Substitutions in an antibody against an anti-sigma factor antagonist

A loop phenylalanine, set among acidic and aliphatic side chains, is the most distinctive residue of this site on an anti-sigma factor antagonist from Bacillota. The binder is an antibody Fv. All structures and binding effects here come from computation, not measurement.

Target: MKNITIPENFSVEEASEYRKKLNELIENGEKDFTLDFSNCTFIDSTGLGVLVGVYKKCNELNGNFVVQSITNPQVLKIFKLTRLDKVFNIAK

Starting design: VH: QLQLQESGPGLVKPSETLTLTCTVSGGSISNRKYFWVWIRQPPGKGLEWIGHIYPSGGAFYNPSLKSRVTVSVDTSKNQFSLKLNSVAATDTALYYCARVGKKYGHGALDIWGQGTLVTVSS VL: QSALTQPASVSGSPGQSITISCTGTSSDVLGFLDASWYQQHPGKAPELMIYKASNRLSGVSDRFSGSKSGNTASLTISGLQAEDEADYYCSSRTFNPQLVFGGGTKLTVL

A model of the two together, with the target as the first chain:
């Protein structure tokens, strides 16, 4: 289980860096991820796209994908409005 | 200290391509704390976002202009540029380049150029 | 890009307070993650006054204050002075990473 800390700003450049990092881990055989959102206060469509992409790959590999510690109200609102709170395994 | 200066033609004929360049001085265009923006303002009218570009080369555009616009960065010259194809009279405007400082949020334009007027006329 | 609605004009007398509103008009919940305000005097480039809805940029008078509630940001100018006569724009970055400006508000000091 890889524990990944999401940065405060998870958009465009920051999200693209994490896309590369997570895809490399998957290519090297990792299929179980916990993504820690405790520091995240901003996410956009680029950031969500990274999460959805990794989620799909984890499912294809019968691995685990967990989003945890969403503390920022604006970020939580984005997950609810996109209905990803019903798709992802969201932990406290 | 950091300054932005627009440069390019003041007059462009209809159907031609408008090219503008913004030169960054007193700082580096490659600094990931910032991203770079083109805005225009038709005479007597409001501000319109054209597009913006991150140091990494990722670019985003106003949907109403997306088919005609390209924004690019040249790190070796410390410049970013706007190309607007197939211009018409409605593209006559004051064109600004600007910077977003990420510490001020995700879209606050903390430094602006002085603007350059572009007239589209025969 | 009328995702942000401002009144076209507002006026006040010297010494009064005025408020300029900026309202997200779309169902795009992301239109006001961070609101910013700009002042533009005639013939000049816009200048950033307020960022993150309520923070004043260094050097901006404390007569200028910003606030946010729901999908509405507000700029309040207290102790109105003649030099406050200018155009005022709000702006935000949306979820689709677009930058959006309000239509602008002309402030007249009577």
């Amino acid at each position: 289980m890889k524990n990944i800390t999401i940065p405060e700003n998870f958009s465009v450049e920051e999200a693209s860096e994490y896309r590369k990092k997570l895809n490399e881990l998957i290519e090297n055989g990792e299929k179980d991820f916990t993504l820690d959102f405790s520091n995240c206060t901003f996410i956009d469509s680029t950031g969500l796209g990274v999460l959805v992409g990794v989620y799909k790959k984890c499912n294809e590999l019968n691995g685990n994908f967990v989003v945890q510690s969403i503390t920022n109200p604006q970020v939580l609102k984005i997950f609810k409005l996109t209905r990803l709170d019903k798709v992802f395994n969201i932990a406290k | 200290q950091l300054q932005l200066q627009e440069s390019g033609p003041g007059l462009v004929k209809p159907s031609e391509t408008l090219t503008l360049t913004c030169t960054v001085s007193g700082g580096s265009i490659s600094n990931r704390k910032y991203f770079w923006v083109w805005i225009r303002q038709p005479p007597g009218k409001g501000l319109e976002w054209i597009g913006h570009i991150y140091p990494s080369g990722g670019a985003f555009y106003n949907p109403s202009l997306k088919s005609r616009v390209t924004v690019s960065v040249d790190t070796s010259k410390n410049q970013f540029s706007l190309k607007l194809n197939s211009v018409a009279a409605t593209d006559t405007a004051l064109y600004y380049c600007a910077r977003v400082g990420k510490k001020y949020g995700h879209g606050a334009l903390d430094i602006w150029g002085q603007g350059t007027l572009v007239t589209v006329s025969s | 890009q009328s995702a942000l609605t401002q009144p076209a004009s507002v006026s006040g007398s010297p010494g009064q307070s005025i408020t300029i509103s900026c309202t997200g008009t779309s169902s795009d919940v992301l239109g006001f993650l961070d609101a910013s305000w700009y002042q533009q005097h005639p013939g000049k480039a816009p200048e950033l006054m307020i960022y993150k809805a309520s923070n004043r940029l260094s050097g901006v008078s404390d007569r200028f204050s910003g606030s946010k509630s729901g999908n509405t940001a507000s700029l309040t100018i207290s102790g109105l002075q003649a030099e406050d006569e200018a155009d005022y724009y709000c702006s935000s970055r949306t979820f689709n990473p677009q930058l959006v400006f309000g239509g602008g508000t002309k402030l007249t000091v009577l």

Numbering is sequential along each chain. Binder residues are marked HC (heavy chain) or LC (light chain); unmarked residues are the target's. Each mutant is compared with the running best, initially the starting design.

1. Is a mutant with asparagine in place of HC Tyr54 and aspartate in place of LC Asn96 likely to gain or lose affinity? Result: A large loss is predicted. HC Tyr54, in CDR-H2, rests against Val12 and Glu13, while LC Asn96, in CDR-L3, only grazes Ser45. The mutant cannot be placed reliably on the target. Lost ring packing may be responsible, but the two substitutions cannot be judged separately.

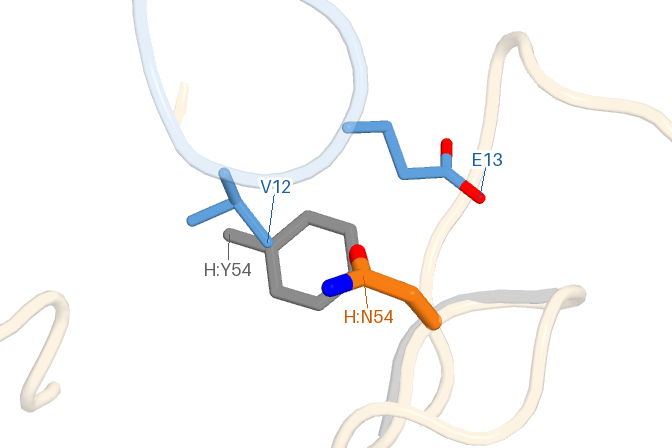
Asparagine (orange) in place of HC Tyr54 (gray), overlaid on the earlier pose, with target Val12 and Glu13 (blue). Dashes in these pictures mark polar contacts in a single prediction; only those that persist from model to model count as bonds in the text.

2. Would tyrosine in place of LC Leu33 weaken binding? Result: Yes, predicted binding is far weaker. This CDR-L1 leucine contacts Gln74. The mutant has no dependable pose, so contacts cannot explain why tyrosine fares poorly in this background.

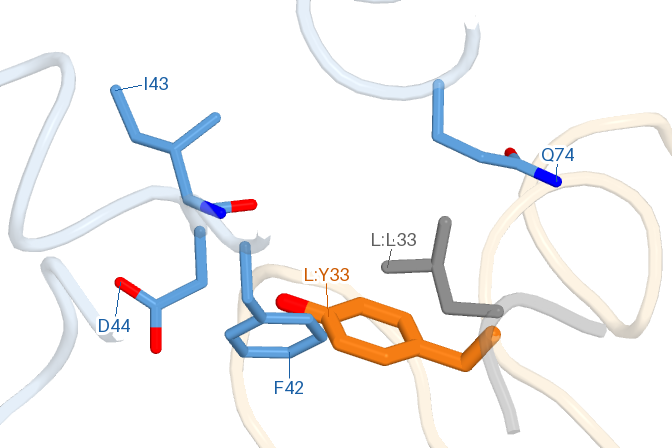
Tyrosine in place of LC Leu33, overlaid on the earlier pose, with Phe42 and Gln74.

3. How does isoleucine in place of LC Phe95 affect target engagement? Result: Much weaker engagement is expected. This CDR-L3 phenylalanine lies against Asp44, Ser45, Leu48 and Ile78, and its backbone hydrogen-bonds to Ser45. The mutant's placement is uncertain, but a smaller, branched side chain plausibly cannot cover the same surface.

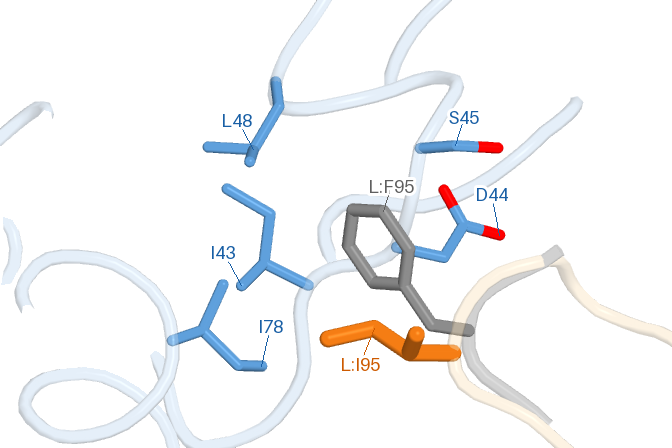
Isoleucine in place of LC Phe95, overlaid on the earlier pose, with Ser45, Leu48 and Ile78.

4. True or false: glycine in place of LC Leu30 costs some binding. Result: True; the computed loss is large. The CDR-L1 leucine touches Ile78, and no trustworthy pose emerges without it. Glycine removes that hydrophobic side chain and may also loosen the loop.

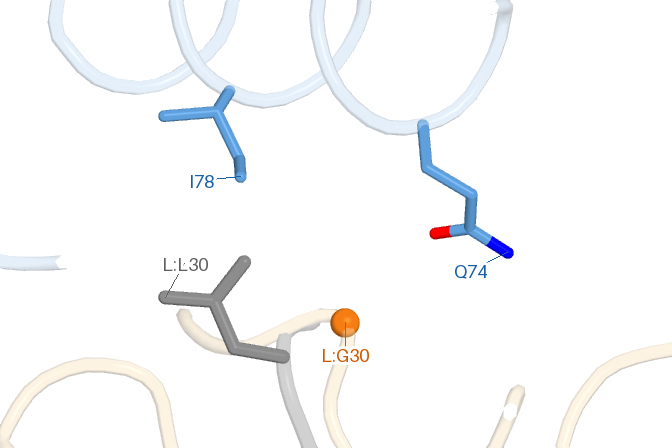
Glycine in place of LC Leu30, overlaid on the earlier pose, with Gln74 and Ile78.

5. Is tyrosine in place of LC Arg93 likely to raise or lower affinity? Result: Predicted affinity rises. The CDR-L3 arginine contacts Phe42 and forms a salt bridge with Asp44. Tyrosine lies against both and hydrogen-bonds to Ser11 and Asp44. That fit apparently outweighs losing the salt bridge, along with the HC Lys102 bridge to Glu13 and the LC Pro97 contact with Val12. This mutant becomes the running best.

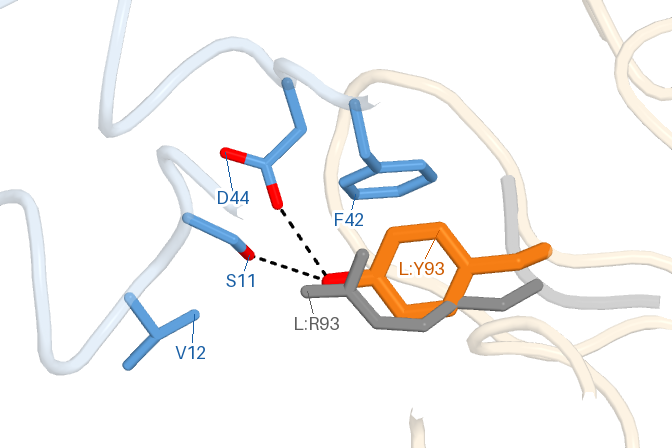
Tyrosine in place of LC Arg93, with Ser11, Phe42 and Asp44.

6. Would a mutant with tryptophan in place of HC His106 bind less well? Result: Yes, far less well in the model. In the running best, this CDR-H3 histidine hydrogen-bonds to Asn9 and nestles against Asn9 and Phe42. The mutant finds no convincing pose, perhaps because the double ring is too bulky.

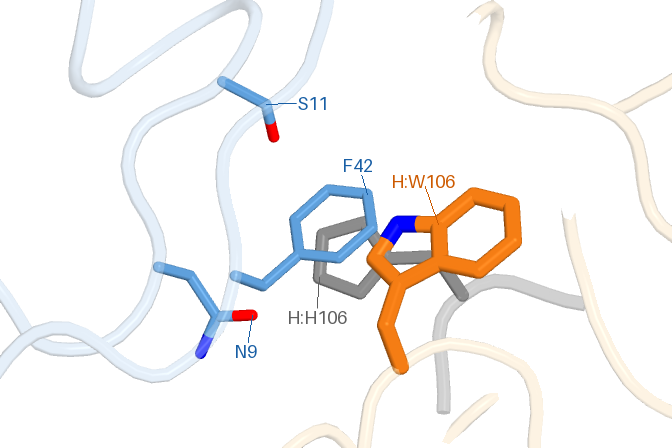
Tryptophan in place of HC His106, with Asn9 and Phe42.

7. What do isoleucine in place of HC Gly58 and tyrosine in place of LC Phe32 do to engagement? Result: Much stronger engagement is predicted. In CDR-H2, isoleucine reaches Val12 where glycine makes no lasting contact. In CDR-L1, tyrosine settles against Ile78 where phenylalanine only brushes Gln74, Lys77 and Leu81. LC Asn96 also gains a hydrogen bond to Ser45, and LC Pro97 regains Val12. Added hydrophobic packing probably helps, though this mutant alone cannot divide the credit. Both substitutions carry forward.

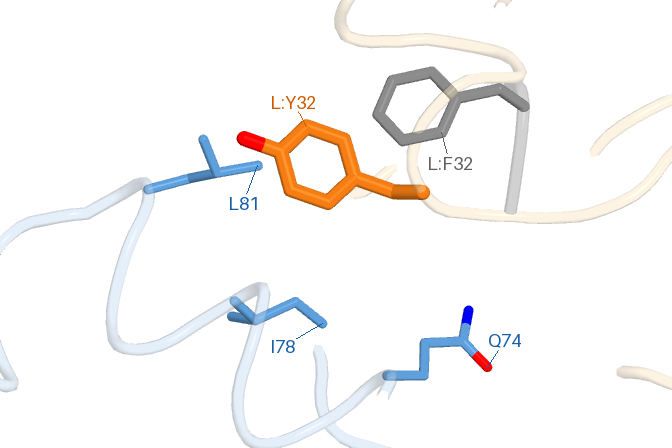
Tyrosine in place of LC Phe32, the old binder overlaid on the new pose, with Gln74, Ile78 and Leu81.

8. True or false: restoring phenylalanine in place of LC Tyr32 costs binding. Result: False; predicted binding stays about the same. Phenylalanine keeps the Ile78 contact and also meets Phe42 and Asp44. The hydroxyl seems dispensable, which points to HC Ile58 as the main source of the preceding gain. The running best keeps tyrosine.

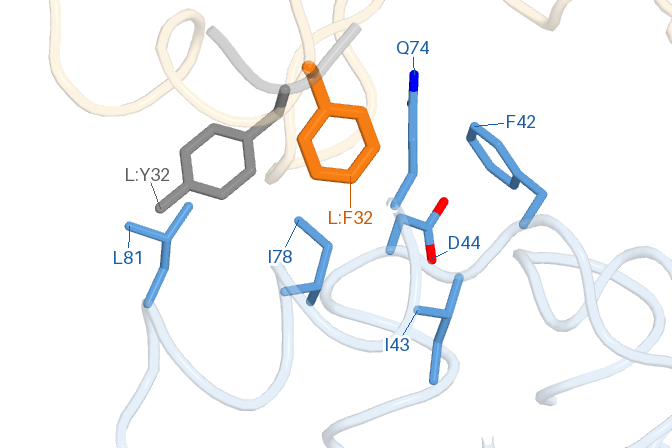
Phenylalanine in place of LC Tyr32, with Phe42, Asp44 and Ile78.

9. Is affinity likely to rise or fall with valine in place of HC His106? Result: It is predicted to fall sharply. Valine still touches Phe42 but neither contacts nor hydrogen-bonds to Asn9. A new contact between LC Tyr32 and Gln74 does not compensate, suggesting that Asn9 matters.

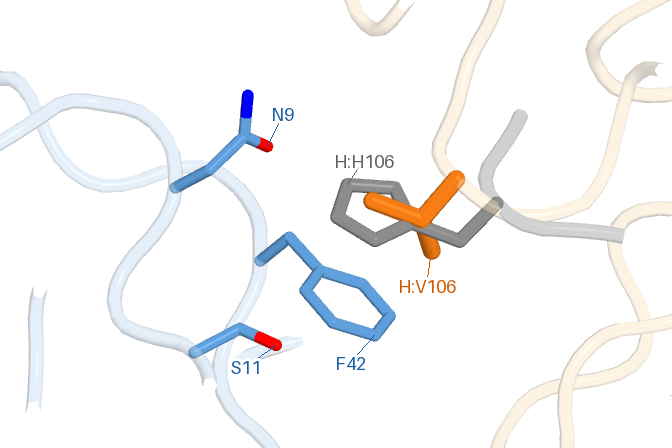
Valine in place of HC His106, with Asn9 and Phe42.

10. Would lysine in place of LC Phe95 weaken binding? Result: Yes, modelled binding is much weaker. The backbone hydrogen bonds to Ser45 survive, but packing against Asp44, Ser45, Leu48 and Ile78 disappears, as does the LC Asn96 hydrogen bond. This largely nonpolar patch seems to need a broad ring, which neither lysine nor isoleucine supplies.

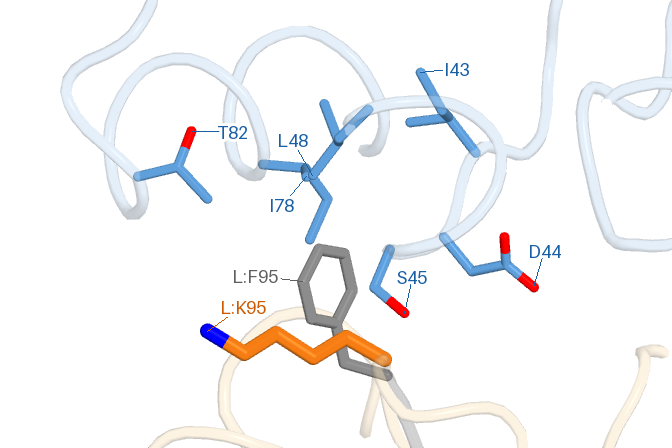
Lysine in place of LC Phe95, with Asp44, Ser45, Leu48 and Ile78.

11. What happens to engagement with valine in place of HC Tyr54? Result: It is expected to weaken greatly. Valine still touches Val12 and Glu13, although HC His106 loses its packing against Asn9. These contacts hardly explain so large a drop; the smaller side chain may fill the space less well.

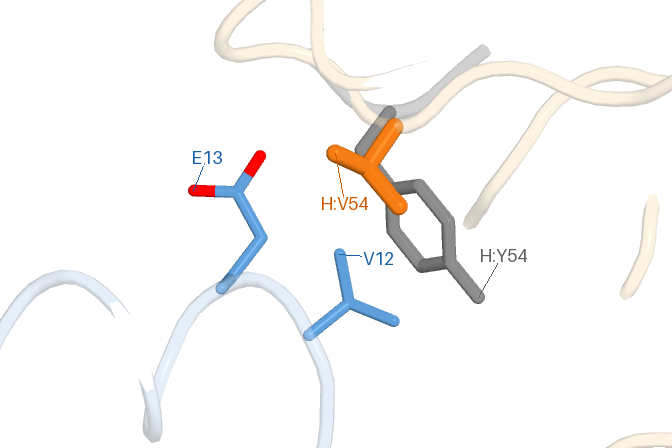
Valine in place of HC Tyr54, with Val12 and Glu13.

12. True or false: lysine in place of HC Ile58 costs binding. Result: True; predicted binding falls. Lysine retains the Val12 contact and adds a hydrogen bond to Ser16, while LC Leu30 gains a backbone hydrogen bond to Lys77. Those bonds presumably fail to repay the cost of putting a flexible, charged side chain beside nonpolar Val12.

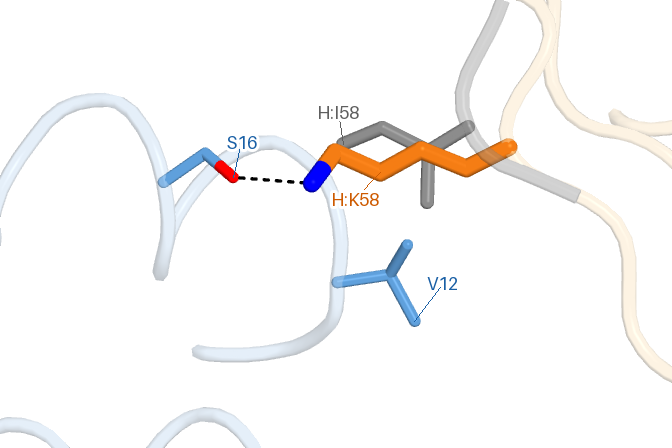
Lysine in place of HC Ile58, with Val12 and Ser16.

13. Is a mutant with tyrosine in place of HC His106 likely to gain or lose affinity? Result: A loss is predicted. Tyrosine contacts Asn9, Ser11 and Phe42, but the Asn9 hydrogen bond goes, as does the one from LC Tyr93 to Ser11. These losses seem to outweigh gains elsewhere, including a restored salt bridge from HC Lys102 to Glu13.

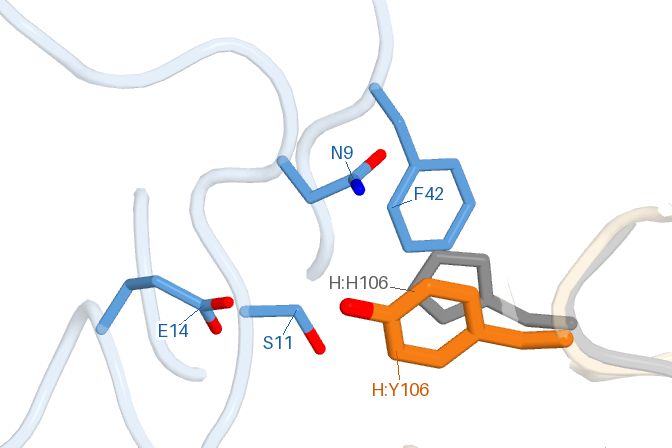
Tyrosine in place of HC His106, with Asn9, Ser11 and Phe42.

14. Would the antibody bind less well with histidine in place of HC Tyr54? Result: Yes, far less well by prediction. Histidine leaves Val12 and only skims Glu13. HC Phe35 picks up Val12, but HC Ser56 loses its hydrogen bonds to Glu13, and HC Arg32 its salt bridge to Glu17. Tyrosine's larger ring may hold these polar neighbours in register.

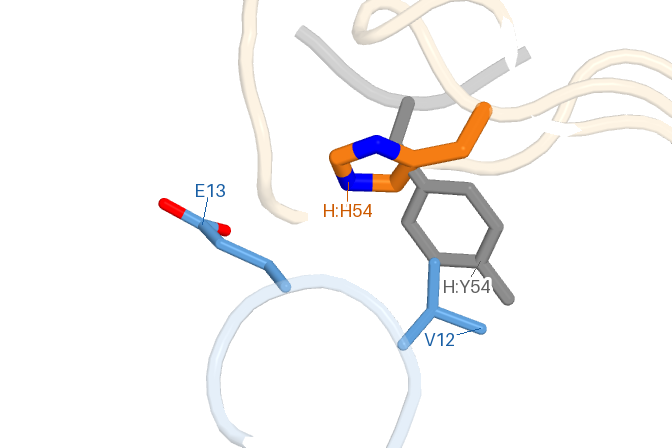
Histidine in place of HC Tyr54, with Val12 and Glu13.

15. How does arginine in place of LC Gly31 affect engagement? Result: Weaker engagement is expected. Either residue at this CDR-L1 position makes only glancing contact with Lys77. LC Tyr32 shifts from Ile78 to Lys77, and LC Asp28 meets Leu81. Loop rearrangement or repulsion between positive charges could explain the decline.

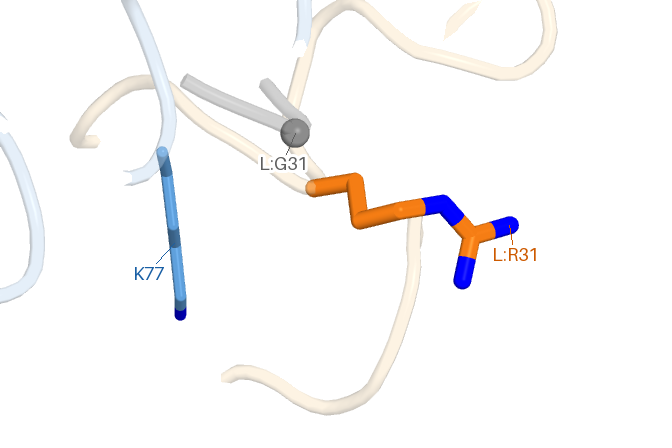
Arginine in place of LC Gly31, with Lys77.

16. True or false: tyrosine in place of HC Arg32 sacrifices some binding. Result: True; computed binding drops. This CDR-H1 arginine forms salt bridges with Glu13 and Glu17, whereas neutral tyrosine scarcely reaches Glu13. The acidic helix face appears to favor a positive partner.

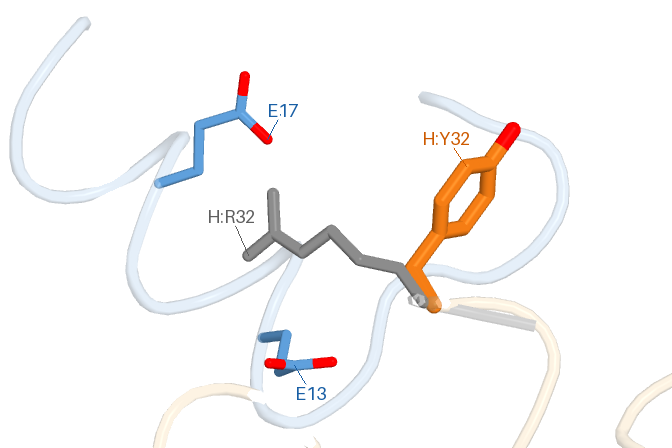
Tyrosine in place of HC Arg32, with Glu13 and Glu17.

17. On the present running best, is tyrosine in place of LC Leu33 likely to raise or lower affinity? Result: Predicted affinity rises. Leucine now has no persistent target contact, whereas tyrosine lies against Phe42 and Ile78 and hydrogen-bonds to the Ile43 backbone. In exchange, LC Tyr93 loses its Ser11 bond, LC Phe95 leaves Ile78, and framework LC Lys68 nears the like-charged Lys77. The contrast with mutant 2 suggests that the intervening substitutions let the ring fit productively. This mutant becomes the running best.

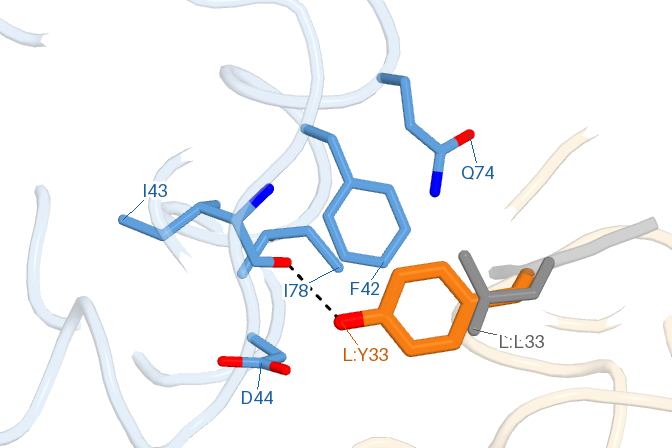
Tyrosine in place of LC Leu33, with Phe42, Ile43 and Ile78.

18. Would threonine in place of HC His106 weaken binding? Result: Yes, a large loss is predicted. Like valine, threonine keeps Phe42 but loses Asn9. Although polar, it is probably too short to make histidine's hydrogen bond.

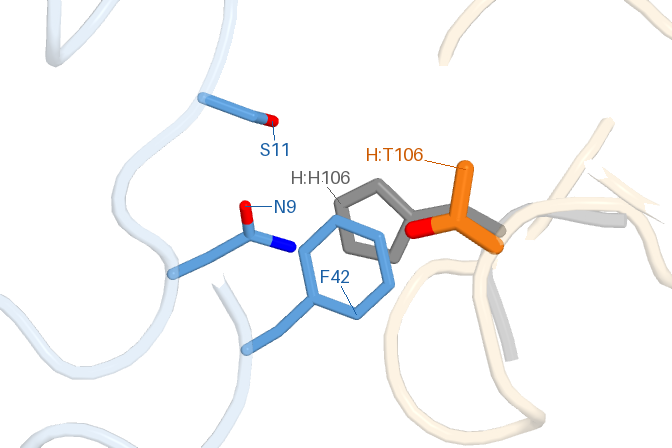
Threonine in place of HC His106, with Asn9 and Phe42.

The overall best is mutant 17, predicted to bind far better than the starting design, with a confidently modelled interface. It carries HC Ile58, LC Tyr32, LC Tyr33 and LC Tyr93.

Final design: VH: QLQLQESGPGLVKPSETLTLTCTVSGGSISNRKYFWVWIRQPPGKGLEWIGHIYPSGIAFYNPSLKSRVTVSVDTSKNQFSLKLNSVAATDTALYYCARVGKKYGHGALDIWGQGTLVTVSS VL: QSALTQPASVSGSPGQSITISCTGTSSDVLGYYDASWYQQHPGKAPELMIYKASNRLSGVSDRFSGSKSGNTASLTISGLQAEDEADYYCSSYTFNPQLVFGGGTKLTVL

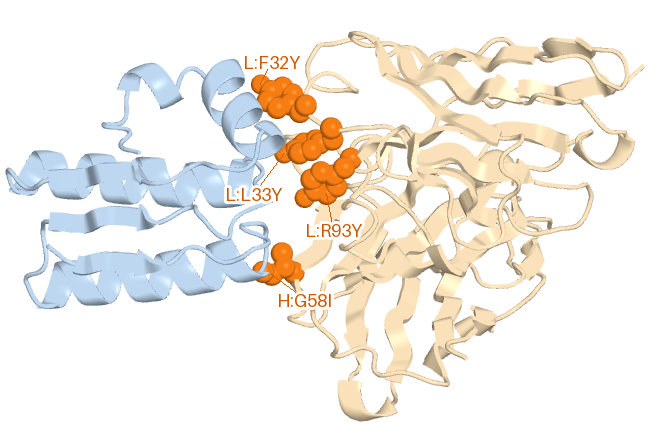
The final complex, with the target pale blue, the binder pale orange and side chains that differ from the start as orange spheres.

Around Val12 and the acidic helix, the predictions favor a large aromatic ring at HC 54, a hydrophobic side chain such as isoleucine at HC 58, and arginine at HC 32 to pair with Glu13 and Glu17. Around Phe42, they favor rings that also form hydrogen bonds: HC His106 to Asn9, LC Tyr93 to Asp44 and, with the other retained substitutions present, LC Tyr33 to the Ile43 backbone. LC Phe95 suits the patch by Ser45 and Leu48, while LC 32 accepts phenylalanine or tyrosine.

The predictions argue against shrinking HC Tyr54, replacing HC His106 or LC Phe95, putting glycine at LC 30, and adding positive charge at HC 58 or LC 31.